The target is a short chain dehydrogenase from Bacillaceae.

Target sequence: MRKVAIVTGGVSGIGKAICKELVGRHVFVIIADINEHDGRLLEAELNKDTSNARFVELNVIDFENVEHVISNVYEEFQRLDYLFNNAGIAMYGEIYDMTIDN

Starting binder sequence: MTVALPFRSKEEVEALLRDVEENNPFGEPFDAEDLKEALKTLAFKLNILERLNPDARMYFQFPASEKLAEILRERAEKLGIEVYVGDFSSDLI

Computed backbone of the complex, before any changes:
Amino acid sequence: MRKVAIVTGGVSGIGKAICKELVGRHVFVIIADINEHDGRLLEAELNKDTSNARFVELNVIDFENVEHVISNVYEEFQRLDYLFNNAGIAMYGEIYDMTIDN
Amino acid sequence: MTVALPFRSKEEVEALLRDVEENNPFGEPFDAEDLKEALKTLAFKLNILERLNPDARMYFQFPASEKLAEILRERAEKLGIEVYVGDFSSDLI
Repeated sequence: MRKVAIVTGGVSGIGKAICKELVGRHVFVIIADINEHDGRLLEAELNKDTSNARFVELNVIDFENVEHVISNVYEEFQRLDYLFNNAGIAMYGEIYDMTIDN
Repeated sequence: MTVALPFRSKEEVEALLRDVEENNPFGEPFDAEDLKEALKTLAFKLNILERLNPDARMYFQFPASEKLAEILRERAEKLGIEVYVGDFSSDLI
């Protein structure tokens, strides 16, 4: 049975890259994000040939929502091996570093 | 660059949170409030995850400047917390 991962913030940036990498390693990916439109597009892309991923709407500041998503994934798959948290923060020292590095 | 911390326990998250709260080792221009809130959220998530599967791995990822990433690495390593700096890597999984 494949390992199962939840990737929060999974539809863009680092999160999207992590989702693609995990699918390439034969891990089933729960794409957890507030952006349903882009989440469904990524889900369809990753499921092009076979079932590799599922989008779930998640608002990370809604702790009840977070608890339900984590618990529901565990209950359905009877495993949860990885939880990737792509925080909405960036650690830059100066304003110009933030614009250049992004 | 990307910083990734593969937290193994709630205690590791809480230890890093405490260090940031007490010392703010990153310097005055960096406002650590967003980092502190993220660490509190991670502690909540780890509490859930540990009850369901104590062997599961939790990772915290974010972009950072080279300077701030190195400071975080130094602080986390003193606390015994693994840190990866750079692009996402197969070594993380």

Every structure and outcome here is a computer prediction, and none has been measured in a laboratory.

What happens with glutamine in place of the binder's Leu49 and asparagine in place of its Ala56? The pair is predicted to be severely damaging, so the starting design remains the running best. Helical Leu49 rested against the target's Leu80 and Leu83, and loop residue Ala56 against its Asp81. The mutant has no reliable placement, perhaps because a polar amide suits that leucine patch poorly.

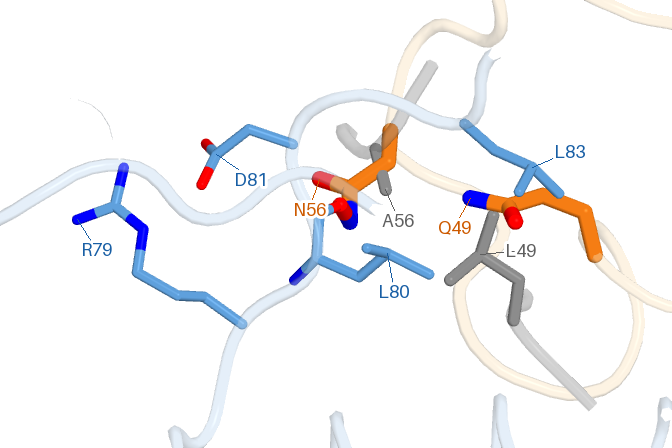
Glutamine 49 and asparagine 56 near the target's Leu80, Asp81 and Leu83, with old side chains gray, new ones orange and target residues blue. Dashes in these pictures mark polar contacts in a single prediction; a bond that most other predictions lack is treated as absent in the text.

What about tyrosine in place of the binder's Ala56, with leucine in place of Met58? This is predicted to diminish binding sharply. Ala56 touched the target's Asp81 and strand residue Met58 its Leu83, but no dependable complex emerges now. Position 56 may have little room, though neither replacement there comes alone.

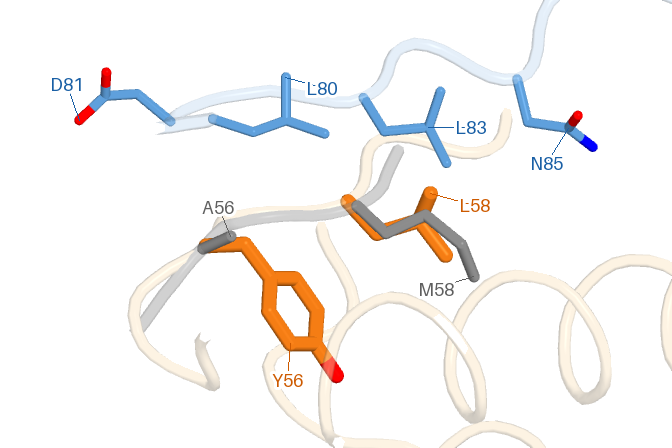
Tyrosine 56 and leucine 58 near the target's Asp81 and Leu83.

Can the binder take tryptophan in place of Phe26, lysine in place of Leu42 and isoleucine in place of Phe60? The trial is predicted to be highly damaging. The original residues met the target's Met91, Asn85 and Ala87/Ile89, respectively. The mutant's position is too uncertain to interpret, although burying a charge at 42 could be costly.

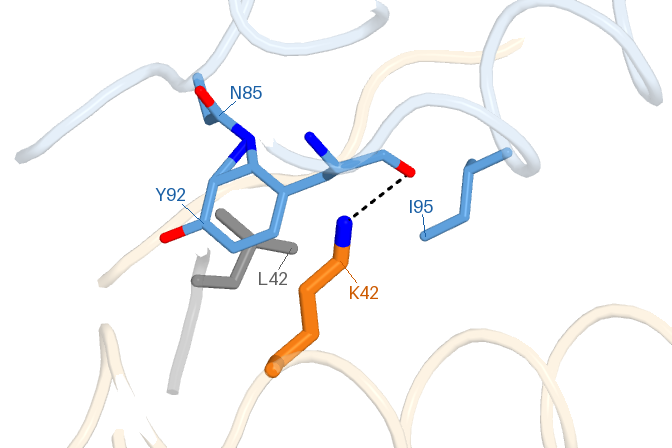
Lysine 42 near the target's Asn85, Tyr92 and Ile95.

How does the binder fare with serine in place of Asn53 and leucine in place of Ser89? These mutations are predicted to boost binding, and both enter the running best. In its loop, Ser53 preserves the hydrogen bond to the backbone of the target's Leu80 and adds contact with its Tyr74. Helical Ser89 only grazed the target's Arg25, whereas leucine lies against its Glu21. Either addition could explain the gain.

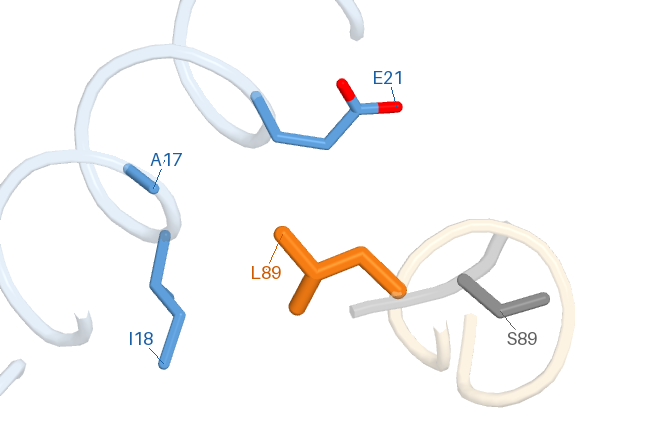
Leucine 89 near the target's Ala17, Ile18 and Glu21.

What if the binder's second helix carries lysine in place of Asp34, methionine in place of Leu35 and leucine in place of Arg51? Predicted binding is greatly diminished. Position 34 moves from the target's Ile89 to its Ala90, and Met35 just brushes its Met91, where leucine covered both Ile89 and Met91. Position 51 loses its faint contact with the target's Glu67. The binder shifts, suggesting a disturbed hydrophobic fit.

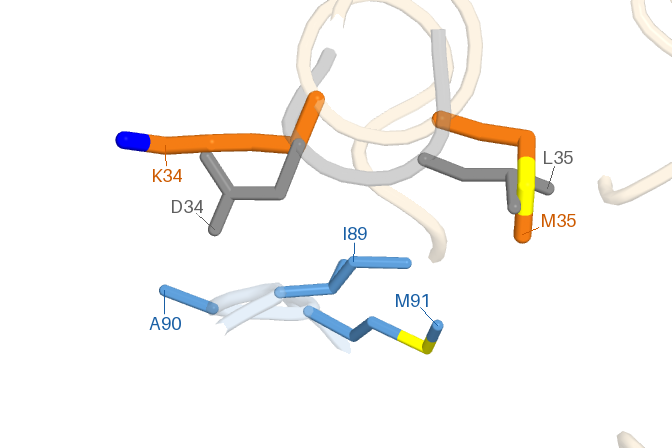
Lysine 34 and methionine 35 near the target's Ile89, Ala90 and Met91.

And tyrosine in place of the binder's Phe44, valine in place of Ile48 and tyrosine in place of Phe62? The set is predicted to be damaging. Tyr44 keeps the target's Phe63 and trades its Val66 for a hydrogen bond to its Glu67, while Val48 retains isoleucine's partners. Strand position 62 leaves the target's Ile89 and Met91, possibly because the added hydroxyl dislikes those oily surroundings.

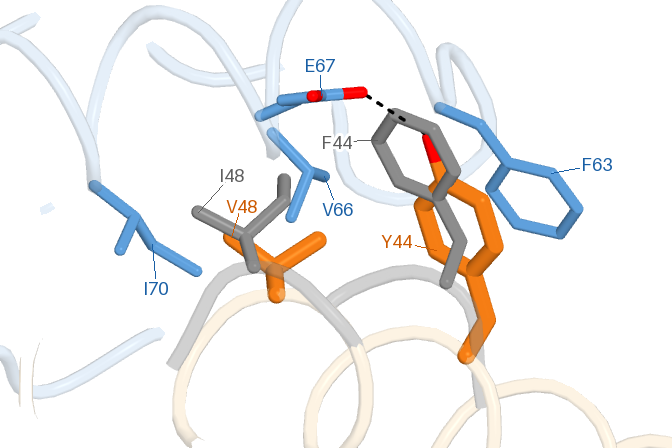
Tyrosine 44 and valine 48 near the target's Phe63, Val66, Glu67 and Ile70.

What follows from valine in place of the binder's Leu35, isoleucine in place of Pro63 and phenylalanine in place of Leu68? Together they are predicted to diminish binding. The shorter Val35 no longer reaches the target's Ile89 or Met91. Ile63 meets the target's Ile14 but loses proline's backbone bond with its Met91, and helical Phe68 keeps only its Tyr92. The grip on this target loop appears to loosen.

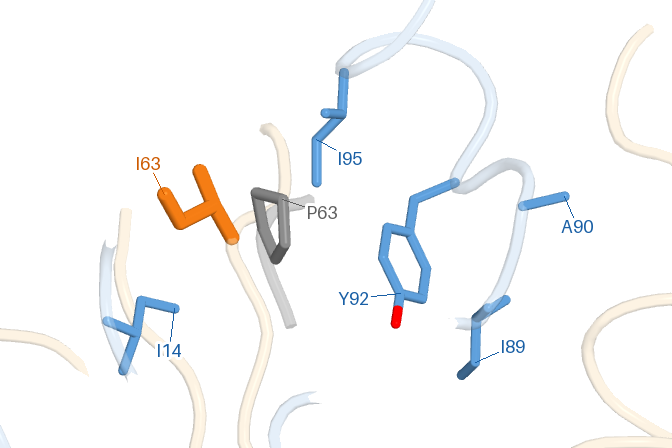
Isoleucine 63 near the target's Ile14, Ala90 and Tyr92.

Does it matter if the binder has asparagine in place of Thr41 and proline in place of Ser65? Both together are predicted to be tolerated, and the running best stays unchanged. Asn41 still touches the target's Phe63 and adds a hydrogen bond to its Val60 backbone. Proline, which has no amide hydrogen, keeps the target's Tyr92 but loses the backbone bond with its Met91. Gain and loss may cancel.

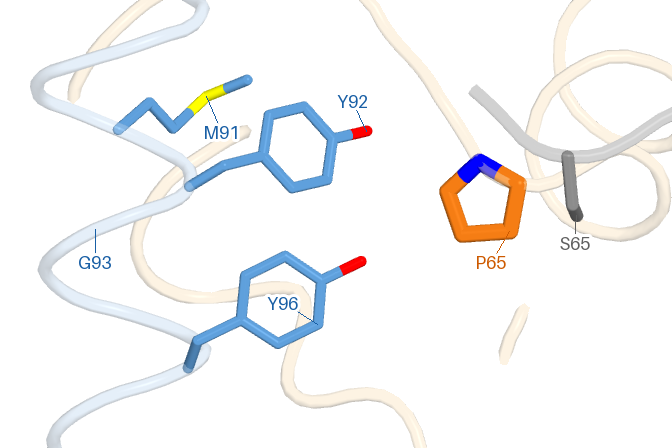
Proline 65 near the target's Met91 and Tyr92.

How about tyrosine in place of the binder's Phe44, with aspartate in place of Ala64? This is predicted to be very damaging, leaving no credible placement. Phe44 lay against the target's Phe63 and Val66, and strand residue Ala64 against its Met91. Since Tyr44 allowed a complex earlier, a charge beside that methionine is the likelier problem.

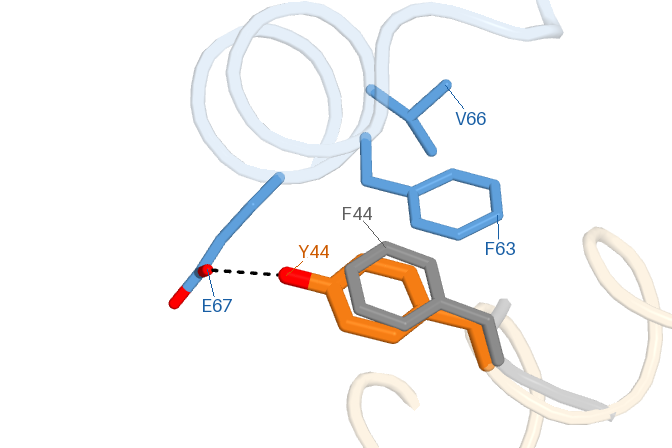
Tyrosine 44 near the target's Phe63, Val66 and Glu67.

What if tyrosine in place of the binder's Phe44 comes with glutamate in place of Met58? The combination is predicted to diminish binding. Tyr44 again exchanges the target's Val66 for a bond to its Glu67. Glu58 still touches the target's Leu83, probably a poor neighbor for a charge, and the binder's Phe26, Phe30 and Leu35 leave the target's Met91.

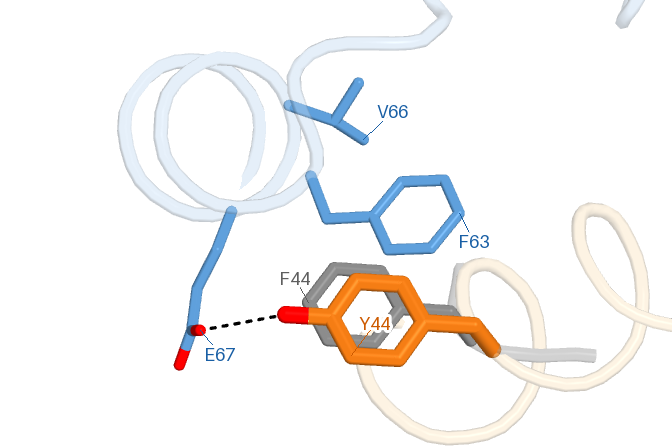
Tyrosine 44 beside the target's Phe63, Val66 and Glu67.

Can the binder accommodate aspartate in place of Leu42 and leucine in place of Ser53? The prediction is that they are severely damaging, with no trustworthy complex. Leu42 sat against the target's Asn85, and Ser53 bonded to its Leu80 backbone. A leucine side chain cannot donate that bond, and position 42 again receives a charge, so either could be responsible.

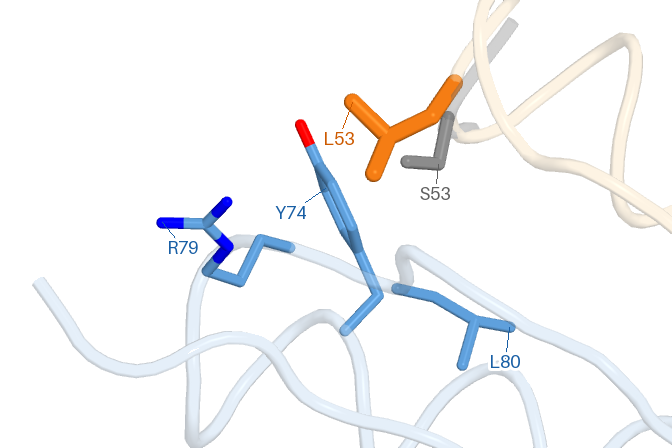
Leucine 53 near the target's Tyr74, Arg79 and Leu80.

What comes of tyrosine in place of the binder's Leu52 and arginine in place of Gln61? They are predicted to diminish binding steeply. Helical position 52 adds the target's Tyr74 to its Ser71 contact. On the binder's strand, Arg61 still meets the target's Ile18 and Phe84 but loses glutamine's side-chain bonds to its Asn85 and Asn86. A long, charged residue may fit this partly hydrophobic site badly.

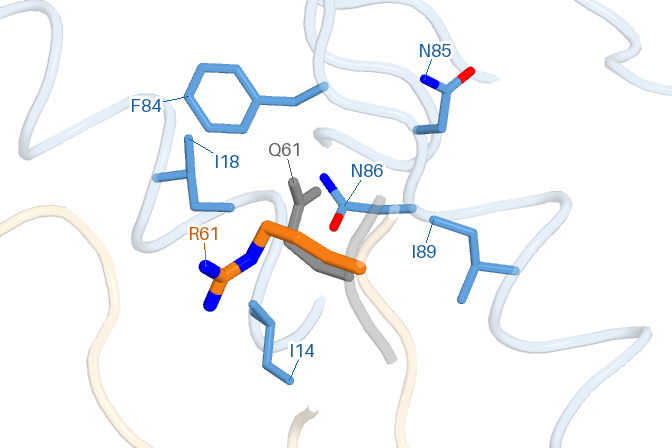
Arginine 61 near the target's Ile18, Phe84, Asn85 and Asn86.

Suppose the binder has glutamate in place of Asp34, tyrosine in place of Leu52 and valine in place of Tyr59: what then? The trio is predicted to be advantageous and joins the running best. Where leucine met only the target's Ser71, Tyr52 also covers its Glu67, Ile70 and Tyr74 and hydrogen-bonds to Glu67. Valine, a good strand former, preserves pairing with the target's Leu83 and Asn85, while Glu34 has less contact with its Ile89. Tyr52's broader reach may help, which casts suspicion on Arg61 in the previous trial.

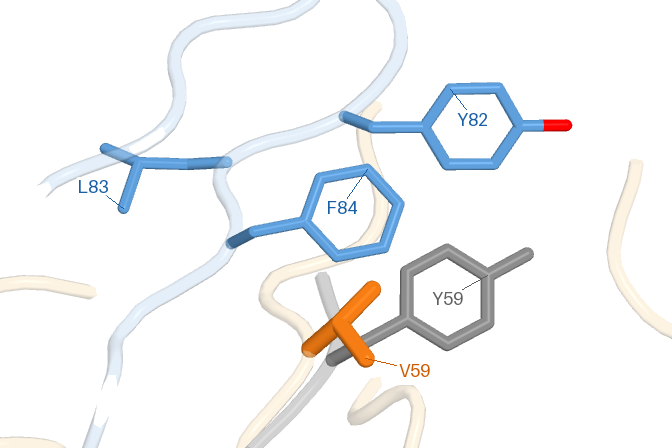
Valine 59 beside the target's Tyr82, Leu83 and Phe84.

What do tyrosine in place of the binder's Phe44 and phenylalanine in place of Lys45 do? They are predicted to be damaging. Both positions still touch the target's Phe63, and Phe45 adds its Val66, but the ring cannot reproduce lysine's hydrogen bond to its Asn85. That loss may matter, although Tyr44 has accompanied a decline every time.

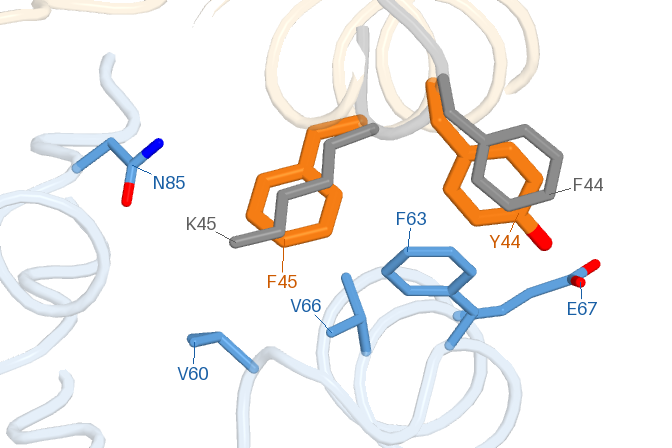
Tyrosine 44 and phenylalanine 45 near the target's Phe63, Val66 and Asn85.

What about asparagine in place of the binder's Thr41, glutamate in place of Asp55 and valine in place of Gln61? Predicted binding hardly changes, and the mutations are not kept. Position 41 still meets the target's Phe63, and loop position 55 has no lasting partner either way. Val61 gives up the target's Phe84 and Asn86 but touches its Ile14 and Ile18. The Asn86 bond thus seems dispensable, pointing to bulk or charge as arginine's difficulty.

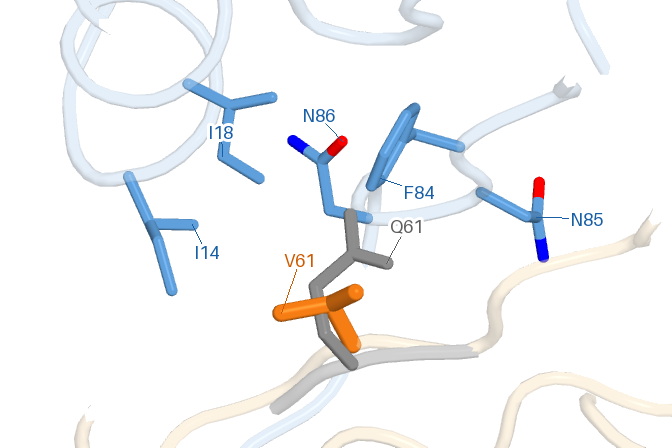
Valine 61 near the target's Ile14, Ile18 and Asn86.

How does the binder respond to lysine in place of Phe44 and isoleucine in place of Leu92? The pair is predicted to boost binding and becomes part of the running best. Lys44 still rests on the target's Phe63, and helical Ile92 keeps its backbone bond to the target's Tyr82 while leaving its Phe84. These contacts do not explain the gain. Elsewhere, the binder's Phe30 moves from the target's Met91 to its Gly93 and Tyr96, so losing Met91 contacts is not always costly.

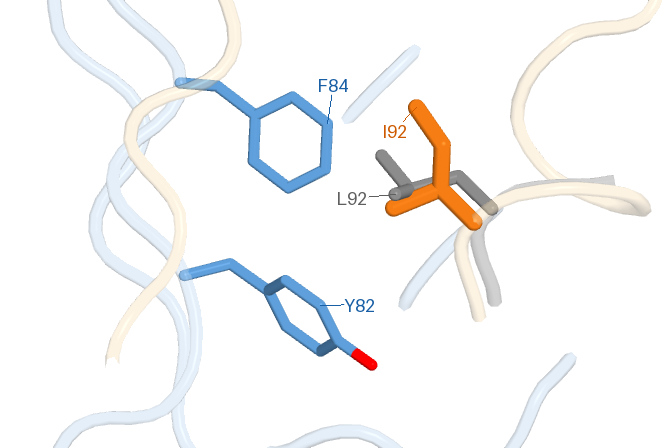
Isoleucine 92 near the target's Tyr82 and Phe84.

What happens with lysine in place of the binder's Arg57 and leucine in place of Ile93? These are predicted to be tolerated, without displacing the running best. Lys57 retains backbone pairing with the target's Asp81 and Leu83, and terminal Leu93 still meets its Leu22, Arg25 and Tyr82. Similar side chains apparently do the same jobs.

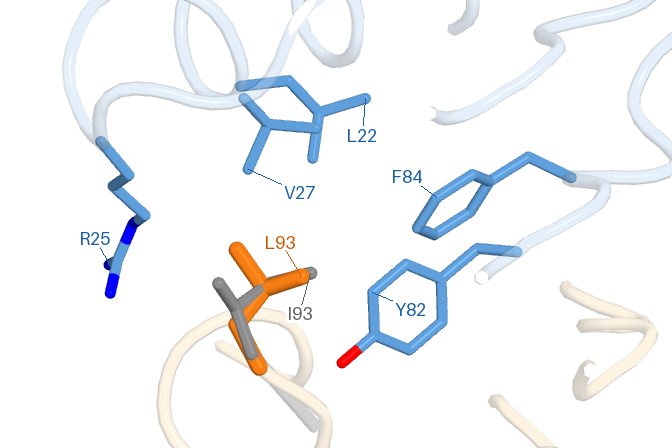
Leucine 93 near the target's Leu22, Arg25 and Tyr82.

The overall best design carries Glu34, Lys44, Tyr52, Ser53, Val59, Leu89 and Ile92. Its interface is confidently modelled, and it is predicted to bind far better than the starting design.

Final binder sequence: MTVALPFRSKEEVEALLRDVEENNPFGEPFDAEELKEALKTLAKKLNILERYSPDARMVFQFPASEKLAEILRERAEKLGIEVYVGDFLSDII

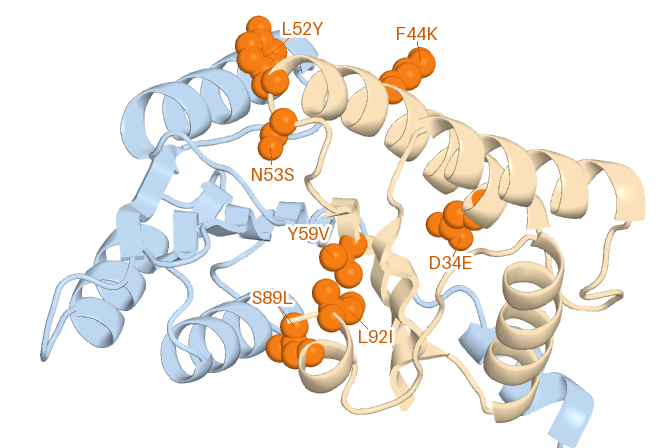
The whole final complex, with the target pale blue, the binder pale orange and side chains that differ from the start as orange spheres.

For this target, the predictions favor a binder whose residues 57 and 59 pair through their backbones with the target's Asp81, Leu83 and Asn85. Beside that strand, they favor a helix covering the target's Phe63, Glu67 and Ile70, with hydrophobic residues at binder positions 42, 48 and 49, lysines at 44 and 45, and tyrosine at 52. A small hydrogen-bond donor suits binder position 53, and glutamine or valine suits 61. The binder's hydrophobic Leu35, Phe60, Phe62 and Leu68 gather around the target's Tyr92, while its Phe88, Leu89 and Ile93 cover the target's Ile18, Leu22 and Phe84.

The predictions disfavor designs with charges at binder positions 42, 58, 61 or 64, a polar residue at 49, larger residues at 56, tyrosine at 44 or 62, or replacements for Leu35. Because every mutation came with others, these preferences remain inferences.